# Minibinder design against Cmr5

Target, the CRISPR type III-B/RAMP module-associated protein Cmr5 from Chloroflexota (possibly a single domain of it): MATIRQTLEQERASSAWRDIETVTNDQQQKKYGTLARKLPTMIQMNGLGTTLAFLMAKGKSKSDDGHTLIFNHLSKWVLSKIEPAGKYKDLMVLVRNVETDVYRRATTEAIEYGIWLKRYVEAKDWGSADGDDSP

Starting design, an 86-residue minibinder: DEDEEEISEELYDLLLKFLAIFAVVIFSFKNGDDDLFDEEDFDLLIELADEILEKSEGDEPIRSFVYIMLEFFKKIFEFIKKRRKS

Backbone model:
């Protein structure tokens, strides 16, 4: 009951913290932070597929770019929950090939995970909201 | 197989990226979040547009669409710059 729901949230939180710890470059932390602060709302308003395409375009497949890191962090987590059999190589392939029910579940999980990424980057003061994060 | 009427996967991916950036720009504009777009986003849109135009020779609807969207973005960007200076 409450223990089961706590376990899933604890898994999200633990995994998101580990993802945040992999971002060690200061410039990429700033990019990652700016993105993560807005990620849940971007997915909710623009959709999962559009958000993923944006991240791919901005990251240009560079493995150390903040946009690519967020894409990979979302992909790894959401795929582990939605398609644990490893059928799709990344989340963009999943969203292009699945039916509405699976797409909706993937979107929900991406939003929930993105909320933890947002909370952690806010706690670490990565990136900036315009005017709010000016020292 | 020739790419008569069908959009190639490369062109399709470019169009998706181009449109996704515009969607985020519109989202940022509506929410007053100016930190999501800057000169880098404009440069990226130009780069994507150039690639789309290279891969859409003879497809006037796609080419016209790209030019229209670039003109729209330029006007938005200039408008935001004016408001920031005021």

The site was mostly helical. On the target, Thr41, Met42, Met45, Thr50, Ala53, Phe54 and Ala57 formed a largely nonpolar patch, accompanied by the positively charged Lys38, Lys58, Lys60 and Arg96. The starting binder laid its first helix on the patch, while acidic residues in that helix, the following loop and the second helix paired with the charges. All structures and outcomes here were computed, and none was confirmed by experiment.

1. Taken alone, V25L was predicted to tighten binding relative to the starting design, and it was carried forward. Neither valine nor leucine at this position in the binder's first helix held a steady contact with the target, so the contacts did not explain the gain. Leucine suits a helix better than valine does and may have steadied the binder itself.

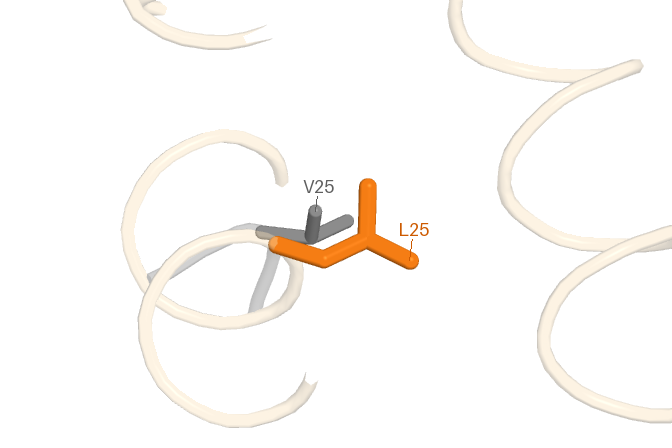
V25L, with the old side chain in gray and the new one in orange; target residues, blue in the close-ups, were too distant to be drawn here. Each close-up shows one of several predicted models, with close polar atoms joined by dashes; only those that persist from model to model count as bonds in the text.

2. The predicted outcome of D41E was a loss of binding, and the edit was dropped. Asp41, in the binder's second helix, lay against target Lys58 and formed a salt bridge with it. Glu41 did the same, leaving no clear cause in the contacts. The longer, more flexible side chain may have been costlier to hold in place.

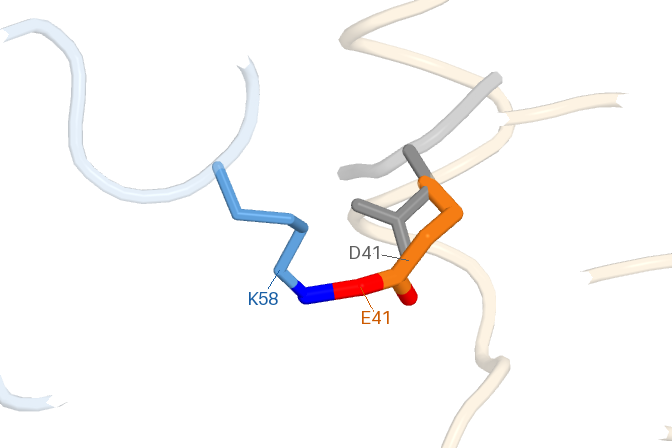
D41E beside target Lys58.

3. For modelled binding, I21Q was strongly detrimental and was not kept. Ile21, in the binder's first helix, had rested on target Ala57, whereas the glutamine variant could not be placed on the target with confidence. An alanine methyl group offers an amide no hydrogen bond, so this spot probably needed a nonpolar partner.

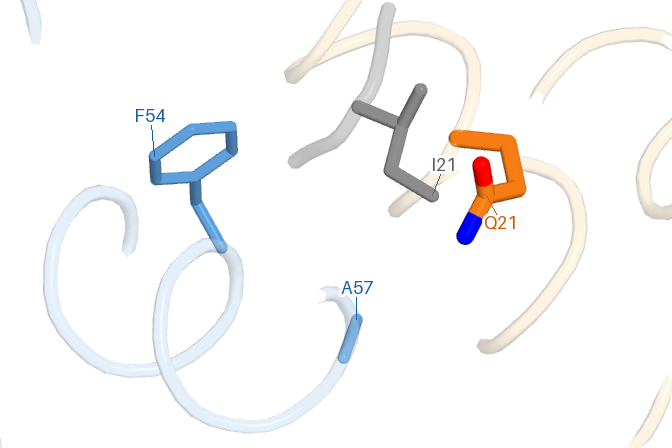
I21Q with target Phe54 and Ala57.

4. The computed change in binding for A23K was negligible, so the binder kept Ala23. This first-helix alanine only grazed target Asn46 and Thr50, while lysine settled against Thr50. The position apparently had room for a long side chain, but the closer contact brought no evident benefit.

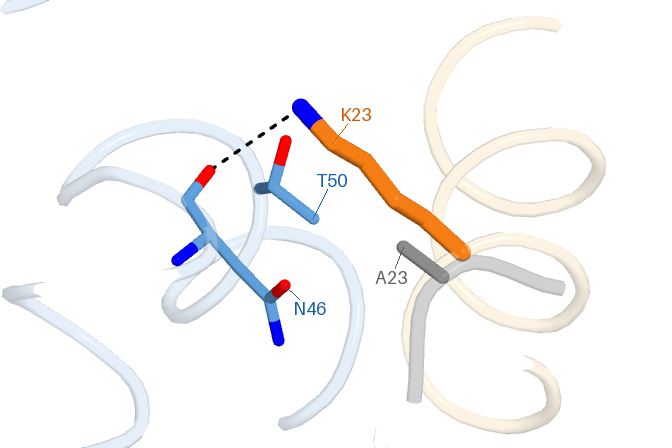
A23K with target Asn46 and Thr50.

5. The K17I variant was predicted to bind less tightly than the best design so far and was set aside. Lys17, in the binder's first helix, lay against target Met56 and Ala57, but isoleucine only brushed Ala53 and Ala57. Binder Phe37 gained contact with target Phe54, while binder Ala20 lost it and binder Tyr12 left target Arg96. Lysine's long hydrocarbon stem probably supplied a reach that the shorter, branched isoleucine lacked.

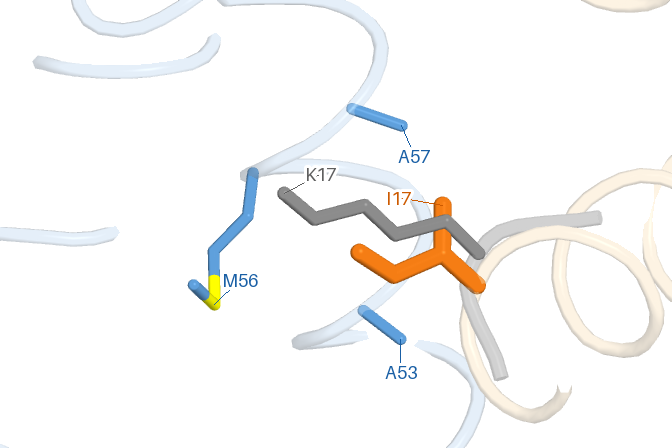
K17I with target Ala53, Met56 and Ala57.

6. The outcome of V24K was a large loss of predicted binding, and the edit was discarded. Val24, in the binder's first helix, had nestled against target Met42 and Phe54. With lysine there, no reliable arrangement of the complex emerged. Burying a long, charged side chain against these hydrophobic residues was the likely problem.

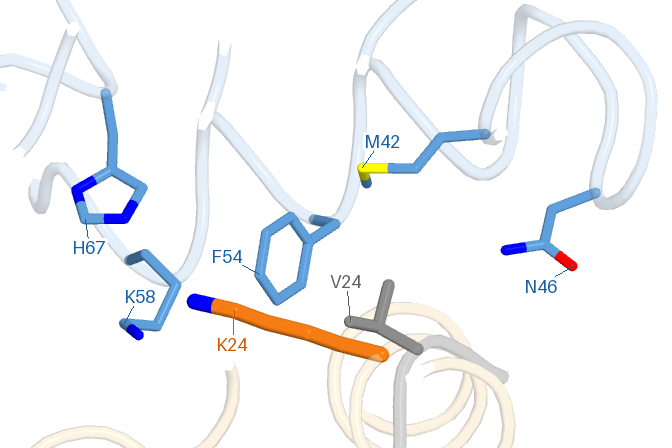
V24K laid onto the earlier design's pose, with target Met42, Asn46, Phe54, Lys58 and His67.

7. As far as predicted binding went, F27W was strongly beneficial, and it joined V25L in the best design so far. Phe27, in the binder's first helix, contacted target Thr41, Met42 and Met45. Tryptophan kept these and also reached Asn46. Its larger ring probably covered the flexible methionines more fully, with an NH group compatible with polar neighbors. Elsewhere, binder Phe37 met target Phe54, and binder Leu44 left target Ala57.

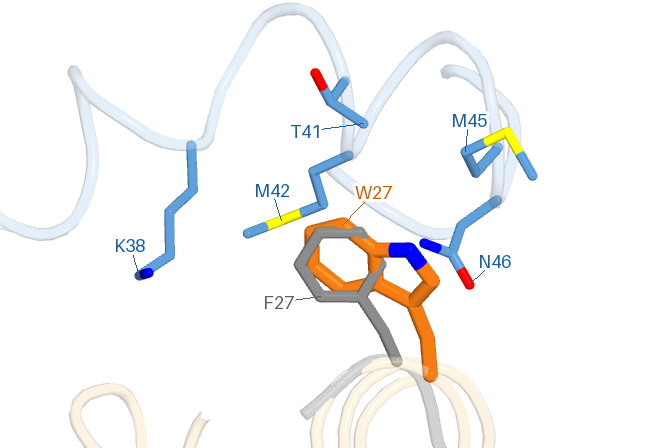
F27W with target Lys38, Thr41, Met42, Met45 and Asn46.

8. For Y12L, the expected change in binding was essentially none, and the binder retained Tyr12. This first-helix tyrosine leaned on target Arg96, which leucine scarcely reached. The ring's contact therefore seemed to contribute little.

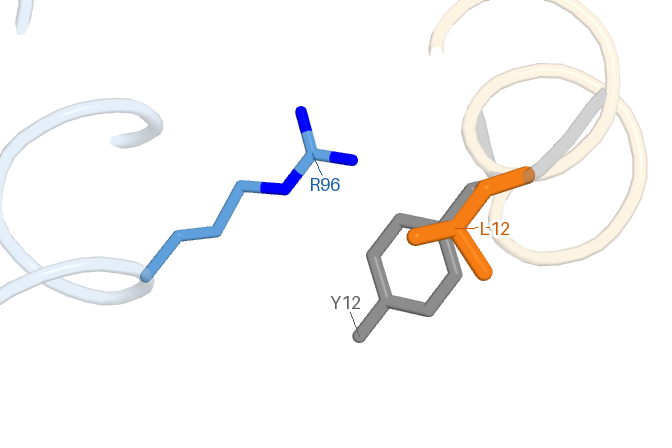
Y12L beside target Arg96.

9. On its own, L15M was predicted to leave binding about as tight as in the best design so far, and it was not adopted. Neither side chain at this position in the binder's first helix made lasting contact with the target, consistent with a mild exchange of hydrophobic residues outside the interface.

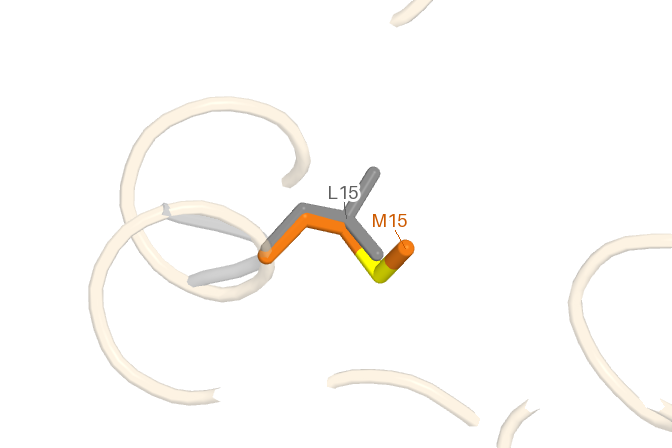
L15M, with no target residue near enough to be drawn.

10. The modelled outcome of D41P was a large loss of binding, so the binder kept Asp41. Proline gave up the packing and salt bridge with target Lys58, and new contacts from binder Ile21 to target Phe54 and Lys58 did not compensate. Proline may also have disturbed the second helix. Together with D41E, this suggested that both the charge and the geometry of aspartate mattered.

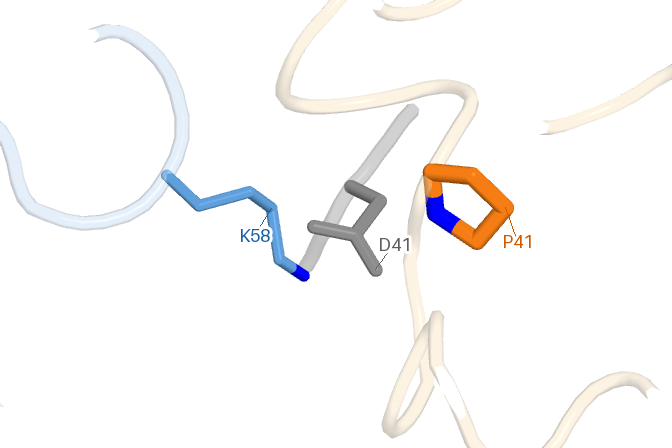
D41P with target Lys58.

11. In terms of computed binding, F37V was detrimental and was left out. Phe37, in the binder's loop, had packed against target Phe54, whereas valine only skimmed target Lys58. Binder Leu36 picked up target Thr34 and binder Leu44 regained target Ala57, but these apparently could not replace the contact between aromatic rings.

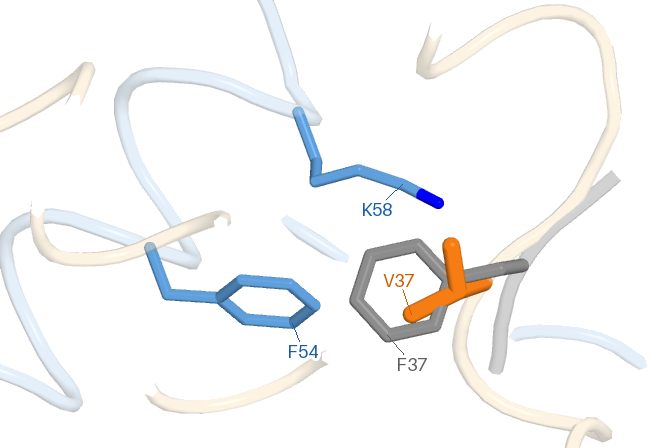
F37V with target Phe54 and Lys58.

12. The predicted change in binding for A20Q was a large decrease, and the edit was rejected. Ala20, in the binder's first helix, fitted against target Thr50, Ala53 and Phe54, and glutamine lost Phe54. Binder Tyr12, Lys17 and Phe37 also parted from target Arg96, Ala57 and Phe54, respectively. In exchange, binder Leu25 and Leu44 met target Phe54 and Ala57, and binder Asp38 formed a salt bridge with target Lys58. Such widespread rearrangement suggested that glutamine was too bulky for this close approach.

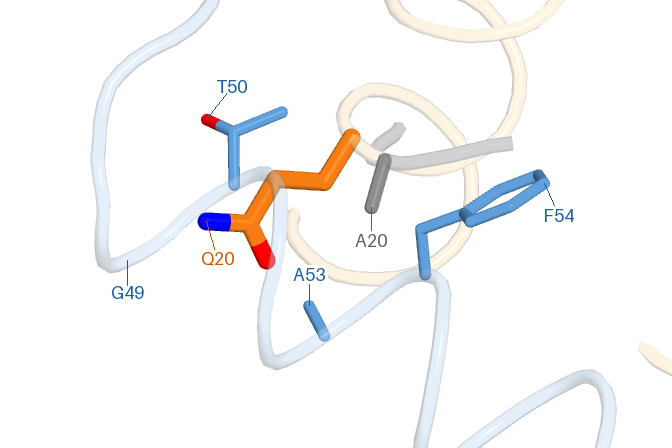
A20Q with target Gly49, Thr50, Ala53 and Phe54.

13. The L16I variant was expected to bind about as tightly as the best design so far and was not taken up. Leu16, in the binder's first helix, made only glancing contact with target Ala53 and Arg96. Isoleucine was similarly loose against target Ala53 and Met92, so neither isomer seemed to bear much of the interface.

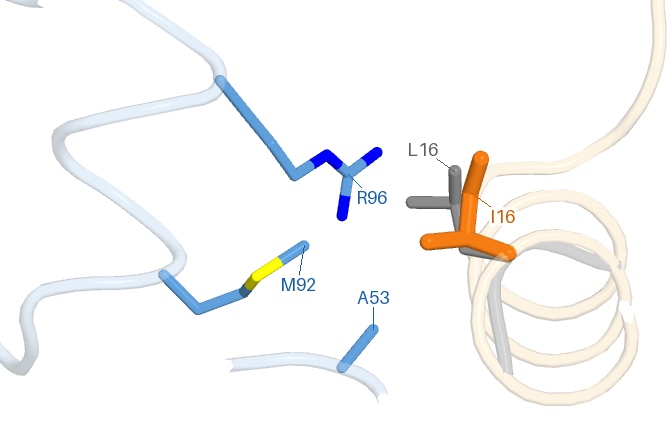
L16I with target Ala53, Met92 and Arg96.

14. The outcome of I68A was a gain in predicted binding, and it was carried forward with V25L+F27W. This position in the binder's third helix had no stable target contact before or after. Binder Leu44 returned to target Ala57, but that had also happened in variants that fared worse, so the contacts left the gain largely unexplained. The smaller side chain may have altered how the binder's helices settled together.

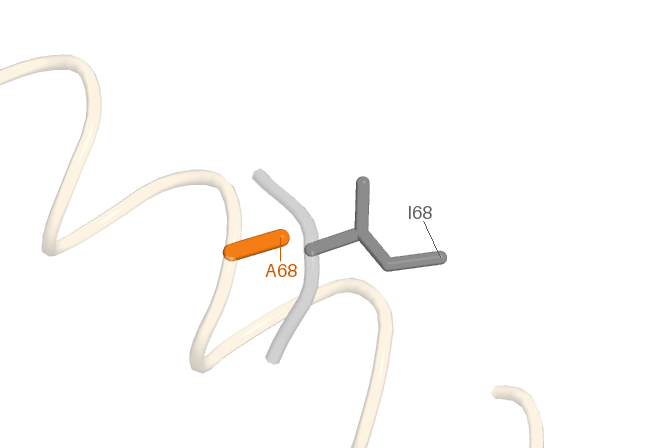
I68A, with no target residue within drawing range.

15. For predicted binding, D33E was neutral, and Asp33 stayed in the binder's loop. Either acid lay against target Lys38 and formed a salt bridge with it. Binder Leu44 lost target Ala57 at no apparent cost. The loop perhaps absorbed the extra length more easily than the second helix had at position 41.

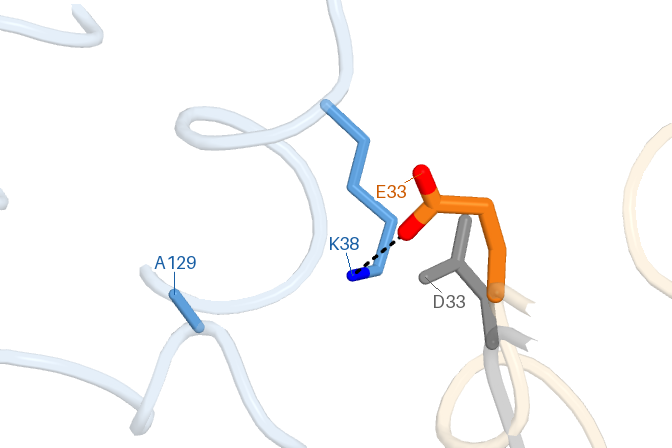
D33E with target Lys38 and Ala129.

16. The computed change in binding for L36A was a steep decrease, and the edit was not kept. Leu36, in the binder's loop, had rested on target Lys38 and made a backbone hydrogen bond to target Lys58, while alanine held no steady contact. Binder Asp33 also lost its packing against Lys38, and binder Asp35 lost its contact with target Thr34 and its salt bridge to Lys38. Leucine probably anchored the loop and positioned its neighbors.

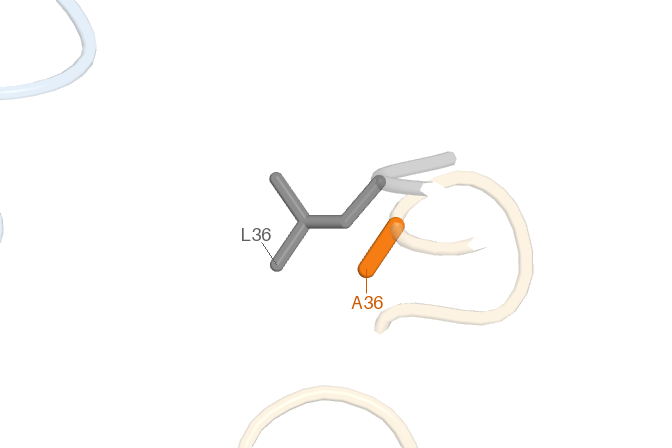
L36A, with the old binder laid onto the new pose and no target residue close enough to be drawn.

The best design overall was V25L+F27W+I68A. It was predicted to bind far better than the starting design, and its interface was modelled with confidence.

Final sequence: DEDEEEISEELYDLLLKFLAIFAVLIWSFKNGDDDLFDEEDFDLLIELADEILEKSEGDEPIRSFVYAMLEFFKKIFEFIKKRRKS

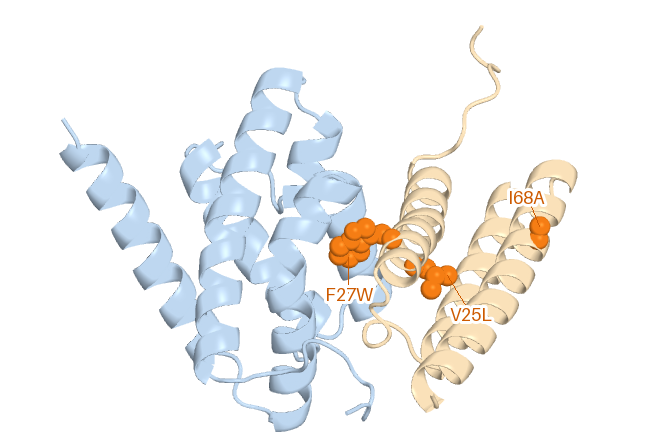
The whole final complex, with the target in pale blue, the binder in pale orange and the side chains of V25L+F27W+I68A as orange spheres.

The predictions favored a first helix with a closely fitted, nonpolar face. On the binder, this meant a small Ala20 against target Thr50, Ala53 and Phe54, hydrophobic Ile21 and Val24 over target Ala57, Met42 and Phe54, and a large aromatic Trp27 spanning target Thr41, Met42, Met45 and Asn46. The long Lys17 extended that face to target Met56. In the binder's loop, the predictions favored a bulky Leu36 against target Lys38 and an aromatic Phe37 against target Phe54.

Acids on the binder met the surrounding charges: Asp33 and Asp35 at target Lys38, Asp41 at Lys58, Glu47 at Lys60, and Glu9 and Asp13 at Arg96. Of these acids, only Asp33 and Asp41 were varied, and only Asp33 tolerated glutamate. Binder positions 12, 15, 16 and 23 accepted the edits tried, while Leu25 and Ala68 were favored without steady target contact. The predictions argued against long polar or charged side chains at binder positions 20, 21 and 24, shorter ones at 17, 36 and 37, and glutamate or proline at 41.